# A nanobody against a DUF5615 domain-containing protein

Target, a DUF5615 domain-containing protein from Betaproteobacteria: MKILLDQGLPRTLATLLREIGWDVQHVSERGMSKAQDIAIIALAQKEQRMVVTLDADFHAHLAVSEAIGPSVLRIRMEGQKAEHLAPLIINVLSIAKDEINQGAMITLAKGKVHIKLLPISK

Starting nanobody, numbered sequentially along the chain: EVQLVESGGGLVQAGESLRLSCAASGSTSGIALTGWYRQPPGKQREGVAAIFSLGNAHYAESVKGRFAISKANAKNTVYLQMNSLRPEDTAVYYCKVIQESGEYWGQGTQVTVSS

Co-folded model of the target and the binder:
């Protein structure tokens, strides 16, 4: 897995996910702590990374551009520590591996995973 | 701020078992992950197993079904049970912890598996 974590997620989450052998970076490690969503999307496309975010706005950006990538995981839970988020992300990405490789918008809410293949409209 | 002491290494025959211990001391609150790593002779260090603070375990493919990681929170100790040992498991085994404040390594314990 190649993953880019946005600024809403803990930096330690990148460290934890790297320990299971994934290629994970946090935007702060790229000097992009204040980057806008469109810049994060562009970097993820260039490097063939999926994006993990808490932010609702990535859906709108992908819909407007009719993009087929990057895949995005939106986590709809606030205040979660990295040690709680890491196992959840690992489980979601193992379940949705084929859809992520194809291009997907994935939403994780408490107890539920929703997957929508790209491109998405509106 | 965290010190790690590995123990339980030694010389064993193929097919036998060992249990490694990693005892943590110092500022041990907030450990997010404890992992076991190994460095075979002449090779790079590689991940073996990891346990998250909430108890989720992860294993390298080469050790799945043979190794089990567990923790005893009351003793600040993480164990690696190594069953059905093979000569290719011969390595120096290292413990690592990850906290928000940093990453800390033990000094390692030698495991040698003879055929």
């Amino acid at each position: 897995m190649k993953i880019l974590l946005d600024q809403g997620l803990p930096r330690t989450l990148a460290t934890l996910l790297r320990e299971i052998g994934w290629d994970v970076q946090h935007v702060s490690e790229r000097g992009m702590s204040k980057a806008q969503d469109i810049a994060i999307i562009a970097l993820a496309q260039k490097e063939q990374r999926m994006v993990v975010t808490l932010d609702a706005d990535f859906h709108a950006h992908l819909a407007v551009s009719e993009a087929i990538g990057p895949s995005v995981l939106r986590i709809r839970m606030e205040g979660q520590k990295a040690e709680h988020l890491a196992p959840l992300i690992i489980n979601v990405l193992s379940i949705a591996k084929d859809e992520i490789n194809q291009g997907a918008m994935i939403t994780l809410a408490k107890g539920k995973v929703h997957i929508k293949l790209l491109p998405i409209s509106k | 701020e965290v010190q790690l002491v590995e123990s339980g290494g030694g010389l064993v025959q193929a097919g036998e078992s060992l249990r490694l211990s990693c005892a943590a001391s110092g500022s041990t609150s907030g450990i997010a992950l404890t992992g076991w790593y190994r460095q075979p002779p002449g090779k790079q260090r590689e991940g073996v197993a990891a346990i998250f603070s909430l108890g989720n375990a992860h294993y390298a493919e080469s050790v799945k079904g043979r190794f089990a990681i567990s923790k005893a929170n009351a003793k600040n100790t993480v164990y690696l049970q190594m069953n059905s040992l093979r000569p290719e498991d011969t390595a120096v085994y290292y413990c690592k912890v990850i906290q928000e404040s940093g990453e800390y390594w033990g000094q390692g314990t030698q495991v040698t598996v003879s055929s």

All structures and binding outcomes here were computed, not measured.

## CDR3 and CDR1 around the target's Glu19

Next to the starting design, the first incumbent, the Lys96→Gln mutant was predicted to bind far worse. The binder's Lys96, in CDR3, had formed a salt bridge with Glu19 on a target helix, and the mutant could not be placed reliably. Glutamine can hydrogen-bond but carries no charge, so the lost charge pairing was the likely cause.

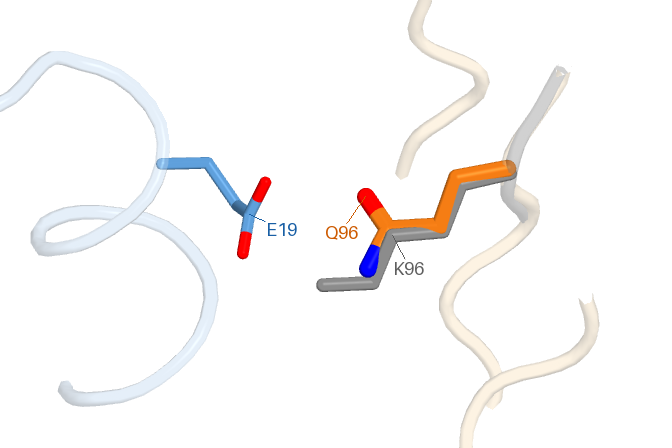
Lys96→Gln laid onto the earlier pose beside Glu19, with the old side chain gray, the new one orange and the target's residues blue. These views use one predicted model apiece and draw its polar contacts as dashes; a bond that most other predictions lack is treated as absent in the text.

The bottom line on Leu33→Ile was poorer predicted binding. The binder's Leu33, in CDR1, had rested against the target's Leu16 and Glu19, whereas the mutant's position was uncertain. Isoleucine is just as hydrophobic but branches nearer the backbone, which suggested that shape mattered here.

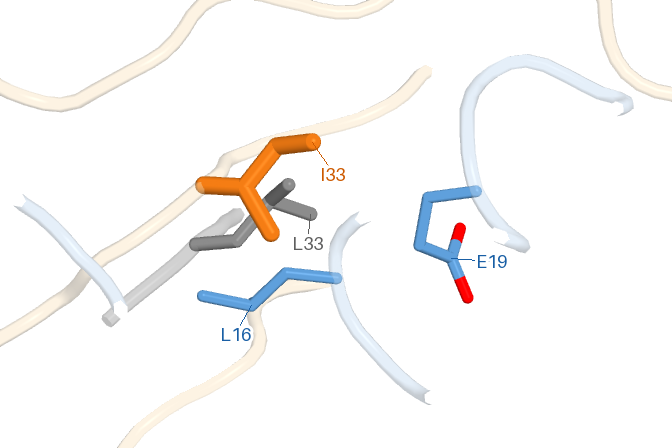
Leu33→Ile with the target's Leu16 and Glu19.

Modelled binding after Lys96→Trp was much weaker. A bulky, neutral ring replaced the lysine that had paired with the target's Glu19, and no dependable complex emerged. Extra hydrophobic surface apparently could not substitute for the charge.

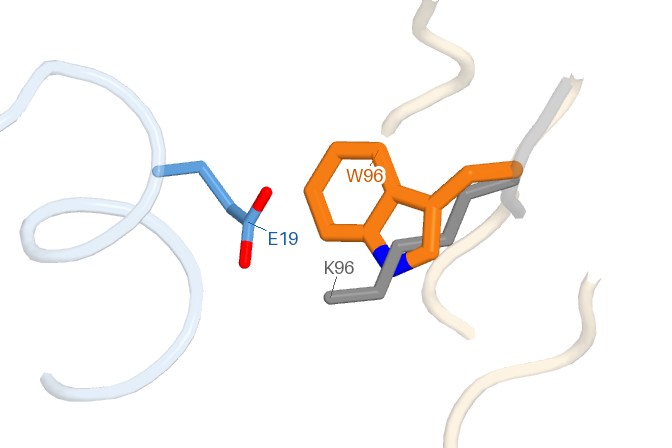
Lys96→Trp laid onto the earlier pose, with the target's Glu19.

For the Lys96→Tyr mutant, computed binding fell far below the incumbent's. Tyrosine's hydroxyl could in principle have hydrogen-bonded to the target's Glu19, but again no trustworthy arrangement was found. Neutral replacements of differing shape had fared alike, pointing to the salt bridge as what counted.

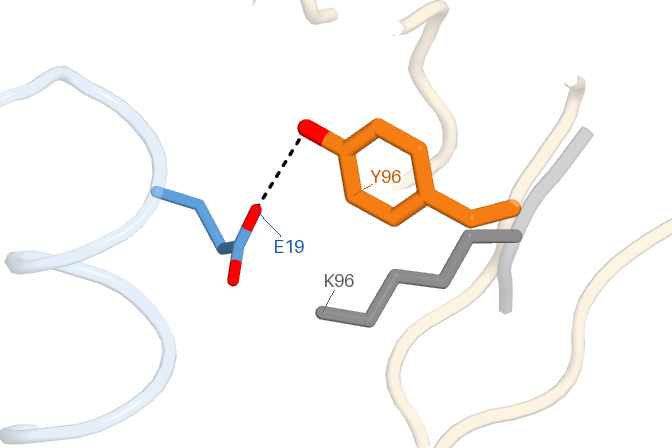
Lys96→Tyr with the target's Glu19.

## Across the binder's loops

Gly30→Ser left the predicted hold on the target about as it was. Neither residue made lasting contact with the target from this CDR1 position, so the added hydroxyl presumably had nothing to engage. Glycine stayed.

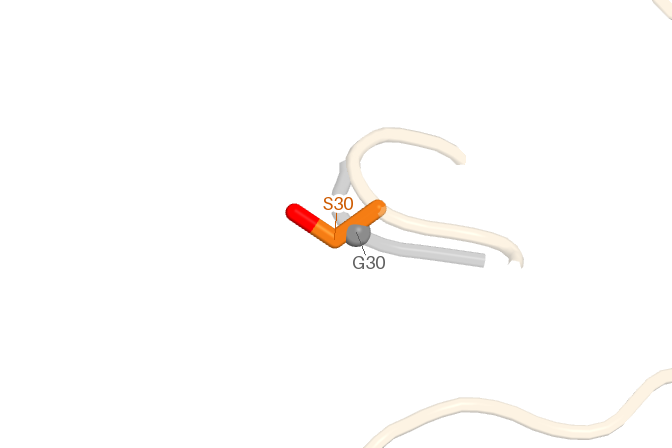
Gly30→Ser, with no target residue near enough to be drawn.

Against the incumbent, the Ala57→Pro + Ile98→Val mutant was expected to bind worse. The binder's Ala57, in CDR2, had no persistent target contact, while its Ile98, in CDR3, had lain against the target's Thr15, Leu16 and Glu19. The mutant's placement was unreliable. Valine may have left a gap, or proline may have strained the backbone, but the two effects could not be separated.

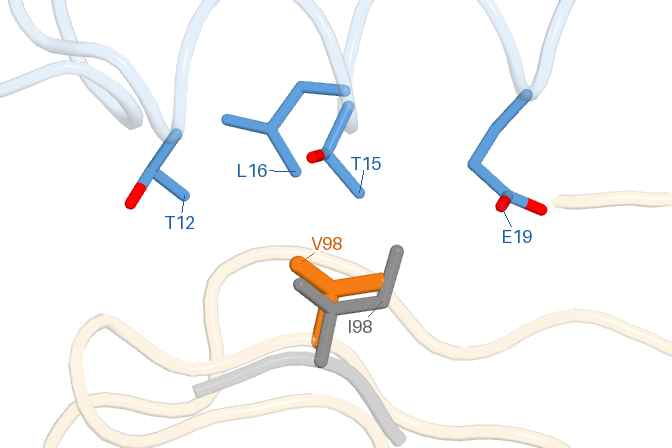
Ile98→Val with the target's Thr12, Thr15, Leu16 and Glu19.

The verdict on Leu33→Gly + Glu103→His was much poorer modelled binding. Glycine removed the side chain that had met the target's Leu16 and Glu19, whereas Glu103, in the binder's CDR3, had only grazed the target's Thr15. No convincing complex resulted. Losing the leucine seemed the likelier cause, though neither swap was tested alone.

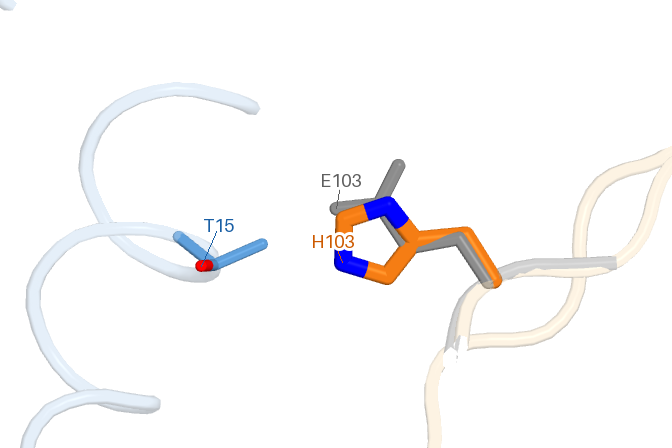
Glu103→His laid onto the earlier pose, with the target's Thr15.

## CDR2 and the target's helices

Predicted binding after Phe52→Met was about the same. The binder's Phe52, in CDR2, had covered a hydrophobic patch formed by the target's Leu16, Ile20, Ala86, Pro87 and Ile90. Methionine kept Ile20, Ala86 and Pro87 but lost Leu16 and Ile90. A flexible nonpolar chain seemed an adequate stand-in for the ring, though with no gain, phenylalanine was retained.

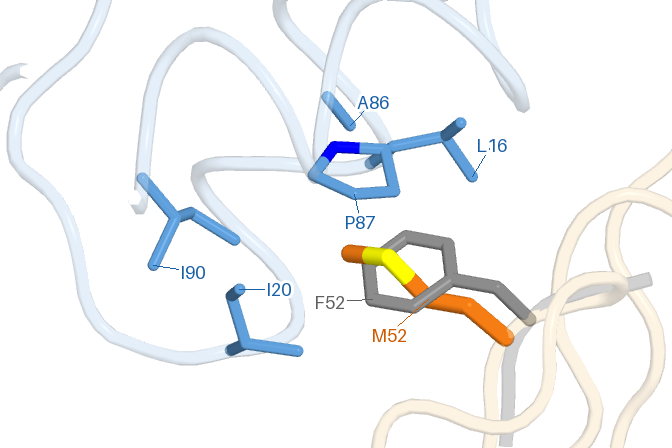
Phe52→Met with the target's Leu16, Ile20, Ala86, Pro87 and Ile90.

The Leu54→Thr mutant was computed to bind more strongly than the incumbent, and took its place. Both leucine and threonine at this CDR2 position touched the target's His84, so the contacts did not explain the gain. A smaller, partly polar side chain may have suited the histidine better.

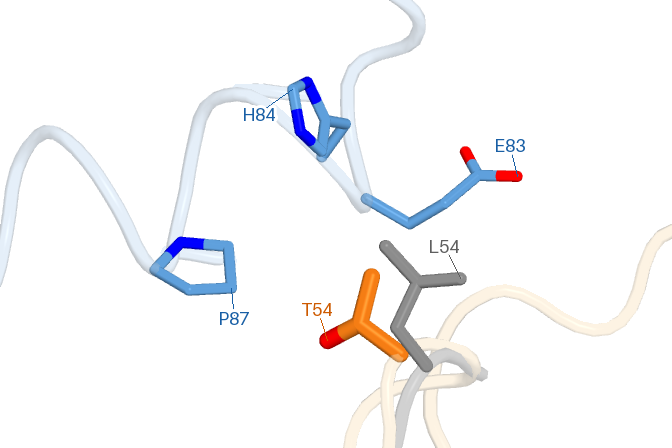
Leu54→Thr with the target's Glu83, His84 and Pro87.

Phe52→Gln loosened the predicted hold relative to the incumbent, which now carried Thr54. The nanobody was modelled in a different pose, with Gln52 against the target's Ile115 and Lys116 instead of the patch around Leu16 and Pro87. Glutamine is close in size to the tolerated methionine, so its polar amide was probably what suited that patch poorly.

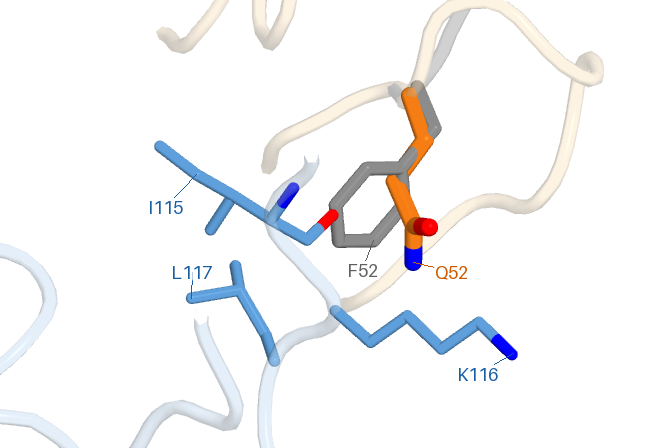
Phe52→Gln with the old binder laid onto the new pose, beside the target's Ile115, Lys116 and Leu117.

## The loops facing Leu16 and Glu19

Compared with the incumbent, the Leu33→Asp mutant was predicted to bind far worse. It had no reliable placement, but in the earlier pose its carboxylate would have faced the target's nonpolar Leu16 and acidic Glu19. Burying a charge beside a like charge is costly. Together with the isoleucine result, this suggested that position 33 needed both leucine's hydrophobicity and its shape.

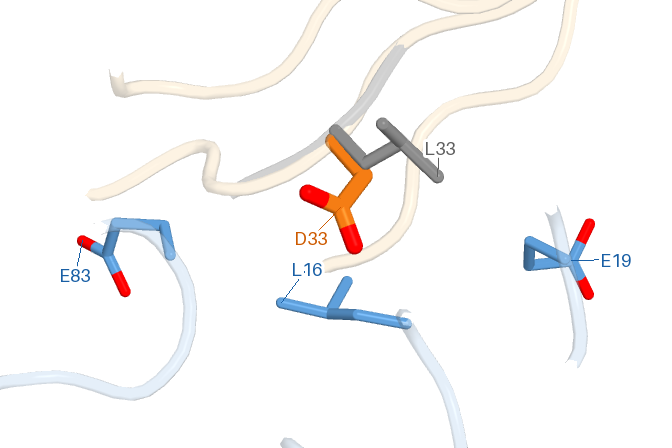
Leu33→Asp laid onto the earlier pose, with the target's Leu16, Glu19 and Glu83.

Asn56→Met + Ile98→Glu came out with much poorer computed binding. The binder's Asn56, in CDR2, had touched the target's Pro87, and Ile98 had covered Thr15, Leu16 and Glu19. The mutant could not be positioned with any certainty. Repulsion between the new glutamate and Glu19 was plausible, but the methionine may have contributed too.

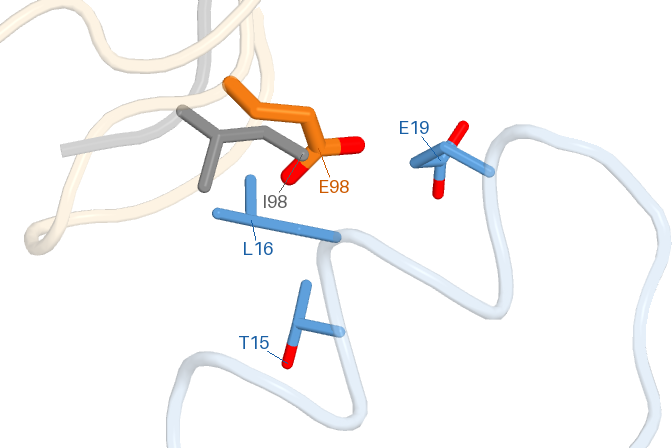
Ile98→Glu with the target's Thr15, Leu16 and Glu19.

## Beside the target's Ile20 and Ile90

Expected binding after His58→Phe was essentially unchanged. In the incumbent, this CDR2 histidine leaned on the target's Ile20 and Ile90, and phenylalanine did likewise. A more hydrophobic ring alone apparently added little, and the swap was not kept.

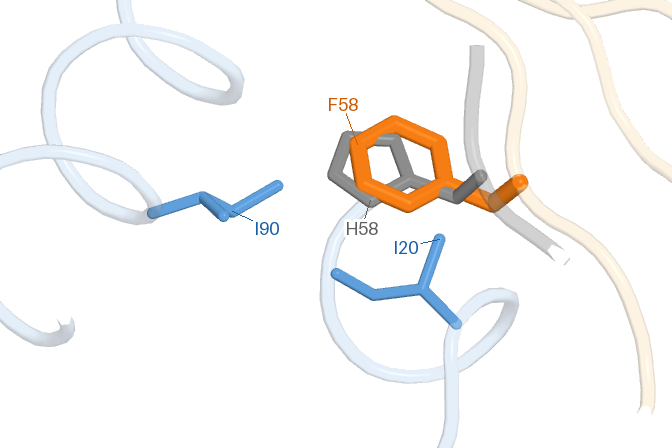
His58→Phe with the target's Ile20 and Ile90.

For the His58→Tyr mutant, predicted binding exceeded the incumbent's, and the swap was carried forward. Tyrosine met the same target residues, Ile20 and Ile90. Elsewhere, the binder's framework Tyr37 and its Lys96 gained packing against the target's Glu19, while Phe52 gained Glu83 and lost Ile90. Since phenylalanine had not helped, the hydroxyl seemed responsible, perhaps by shifting how the binder sat, although no hydrogen bond from it was seen.

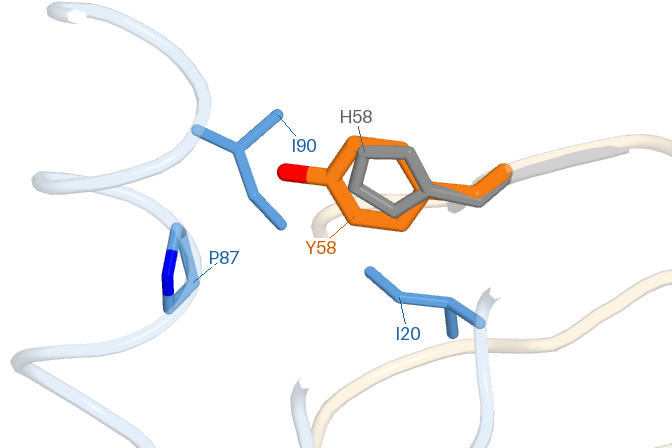
His58→Tyr with the target's Ile20, Pro87 and Ile90.

## CDR1 and CDR2

Gly30→Ser, now on the incumbent carrying Thr54 and Tyr58, left the modelled hold much as it was. As before, neither residue engaged the target consistently, and glycine remained.

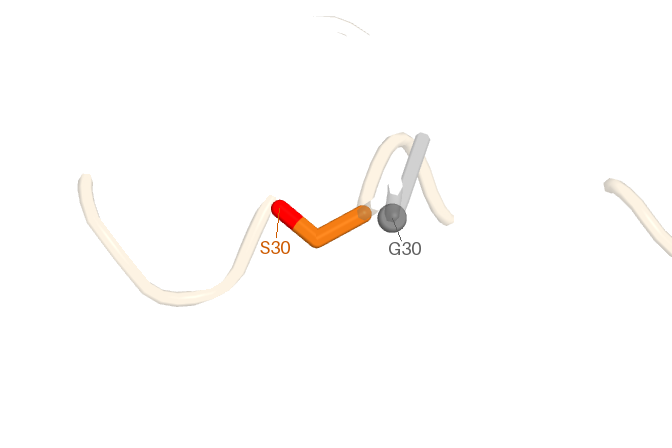
Gly30→Ser, with no target residue within drawing range.

Next to the incumbent, the Ala50→Ile + Asn56→Asp mutant was predicted to bind better, and both CDR2 swaps were kept. The binder's Ala50 had only brushed the target's Ile20, whereas Ile50 reached Glu19. Asp56 lay against the target's Pro87, as asparagine had. The binder's Phe52 regained Ile90 but lost Ile20 and Glu83, and Tyr37 lost its packing against Glu19 while retaining a hydrogen bond to it. Isoleucine may have filled spare room, but neither swap could be credited alone.

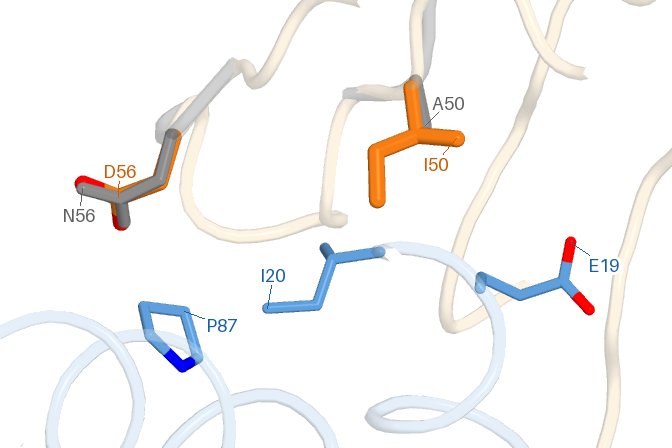
Ala50→Ile + Asn56→Asp with the target's Glu19, Ile20 and Pro87.

## What the target wants

The best design overall carried Ala50→Ile + Leu54→Thr + Asn56→Asp + His58→Tyr. It was predicted to bind far better than the starting nanobody, through a confidently modelled interface.

Final sequence: EVQLVESGGGLVQAGESLRLSCAASGSTSGIALTGWYRQPPGKQREGVAIIFSTGDAYYAESVKGRFAISKANAKNTVYLQMNSLRPEDTAVYYCKVIQESGEYWGQGTQVTVSS

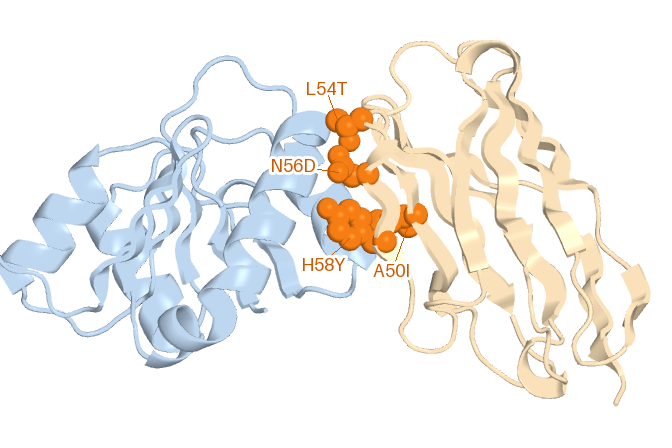
The whole final complex, with the target pale blue, the binder pale orange and the side chains that differ from the start as orange spheres.

The predictions favored a binder that answered the target's Glu19 with a positive charge, Lys96, accompanied by a hydrogen bond from Tyr37. Around Glu19 and Leu16 they favored nonpolar side chains: leucine specifically at 33, and probably isoleucine at 98, which was changed only alongside other swaps. The binder's Ala32, against the target's Leu16 and Glu83, went untested, and its Glu103 remained near Glu19 as an unresolved like charge.

On the target's hydrophobic patch, the predictions favored phenylalanine or methionine at binder position 52, and tyrosine at 58 against Ile20 and Ile90. Threonine at 54 was preferred to leucine beside His84, while Ile50 and Asp56 were supported only as a pair. Position 30 accepted glycine or serine.

The predictions argued against neutral replacements for Lys96, a polar residue at 52, a reshaped or acidic side chain at 33 and, less certainly, a shorter or acidic one at 98.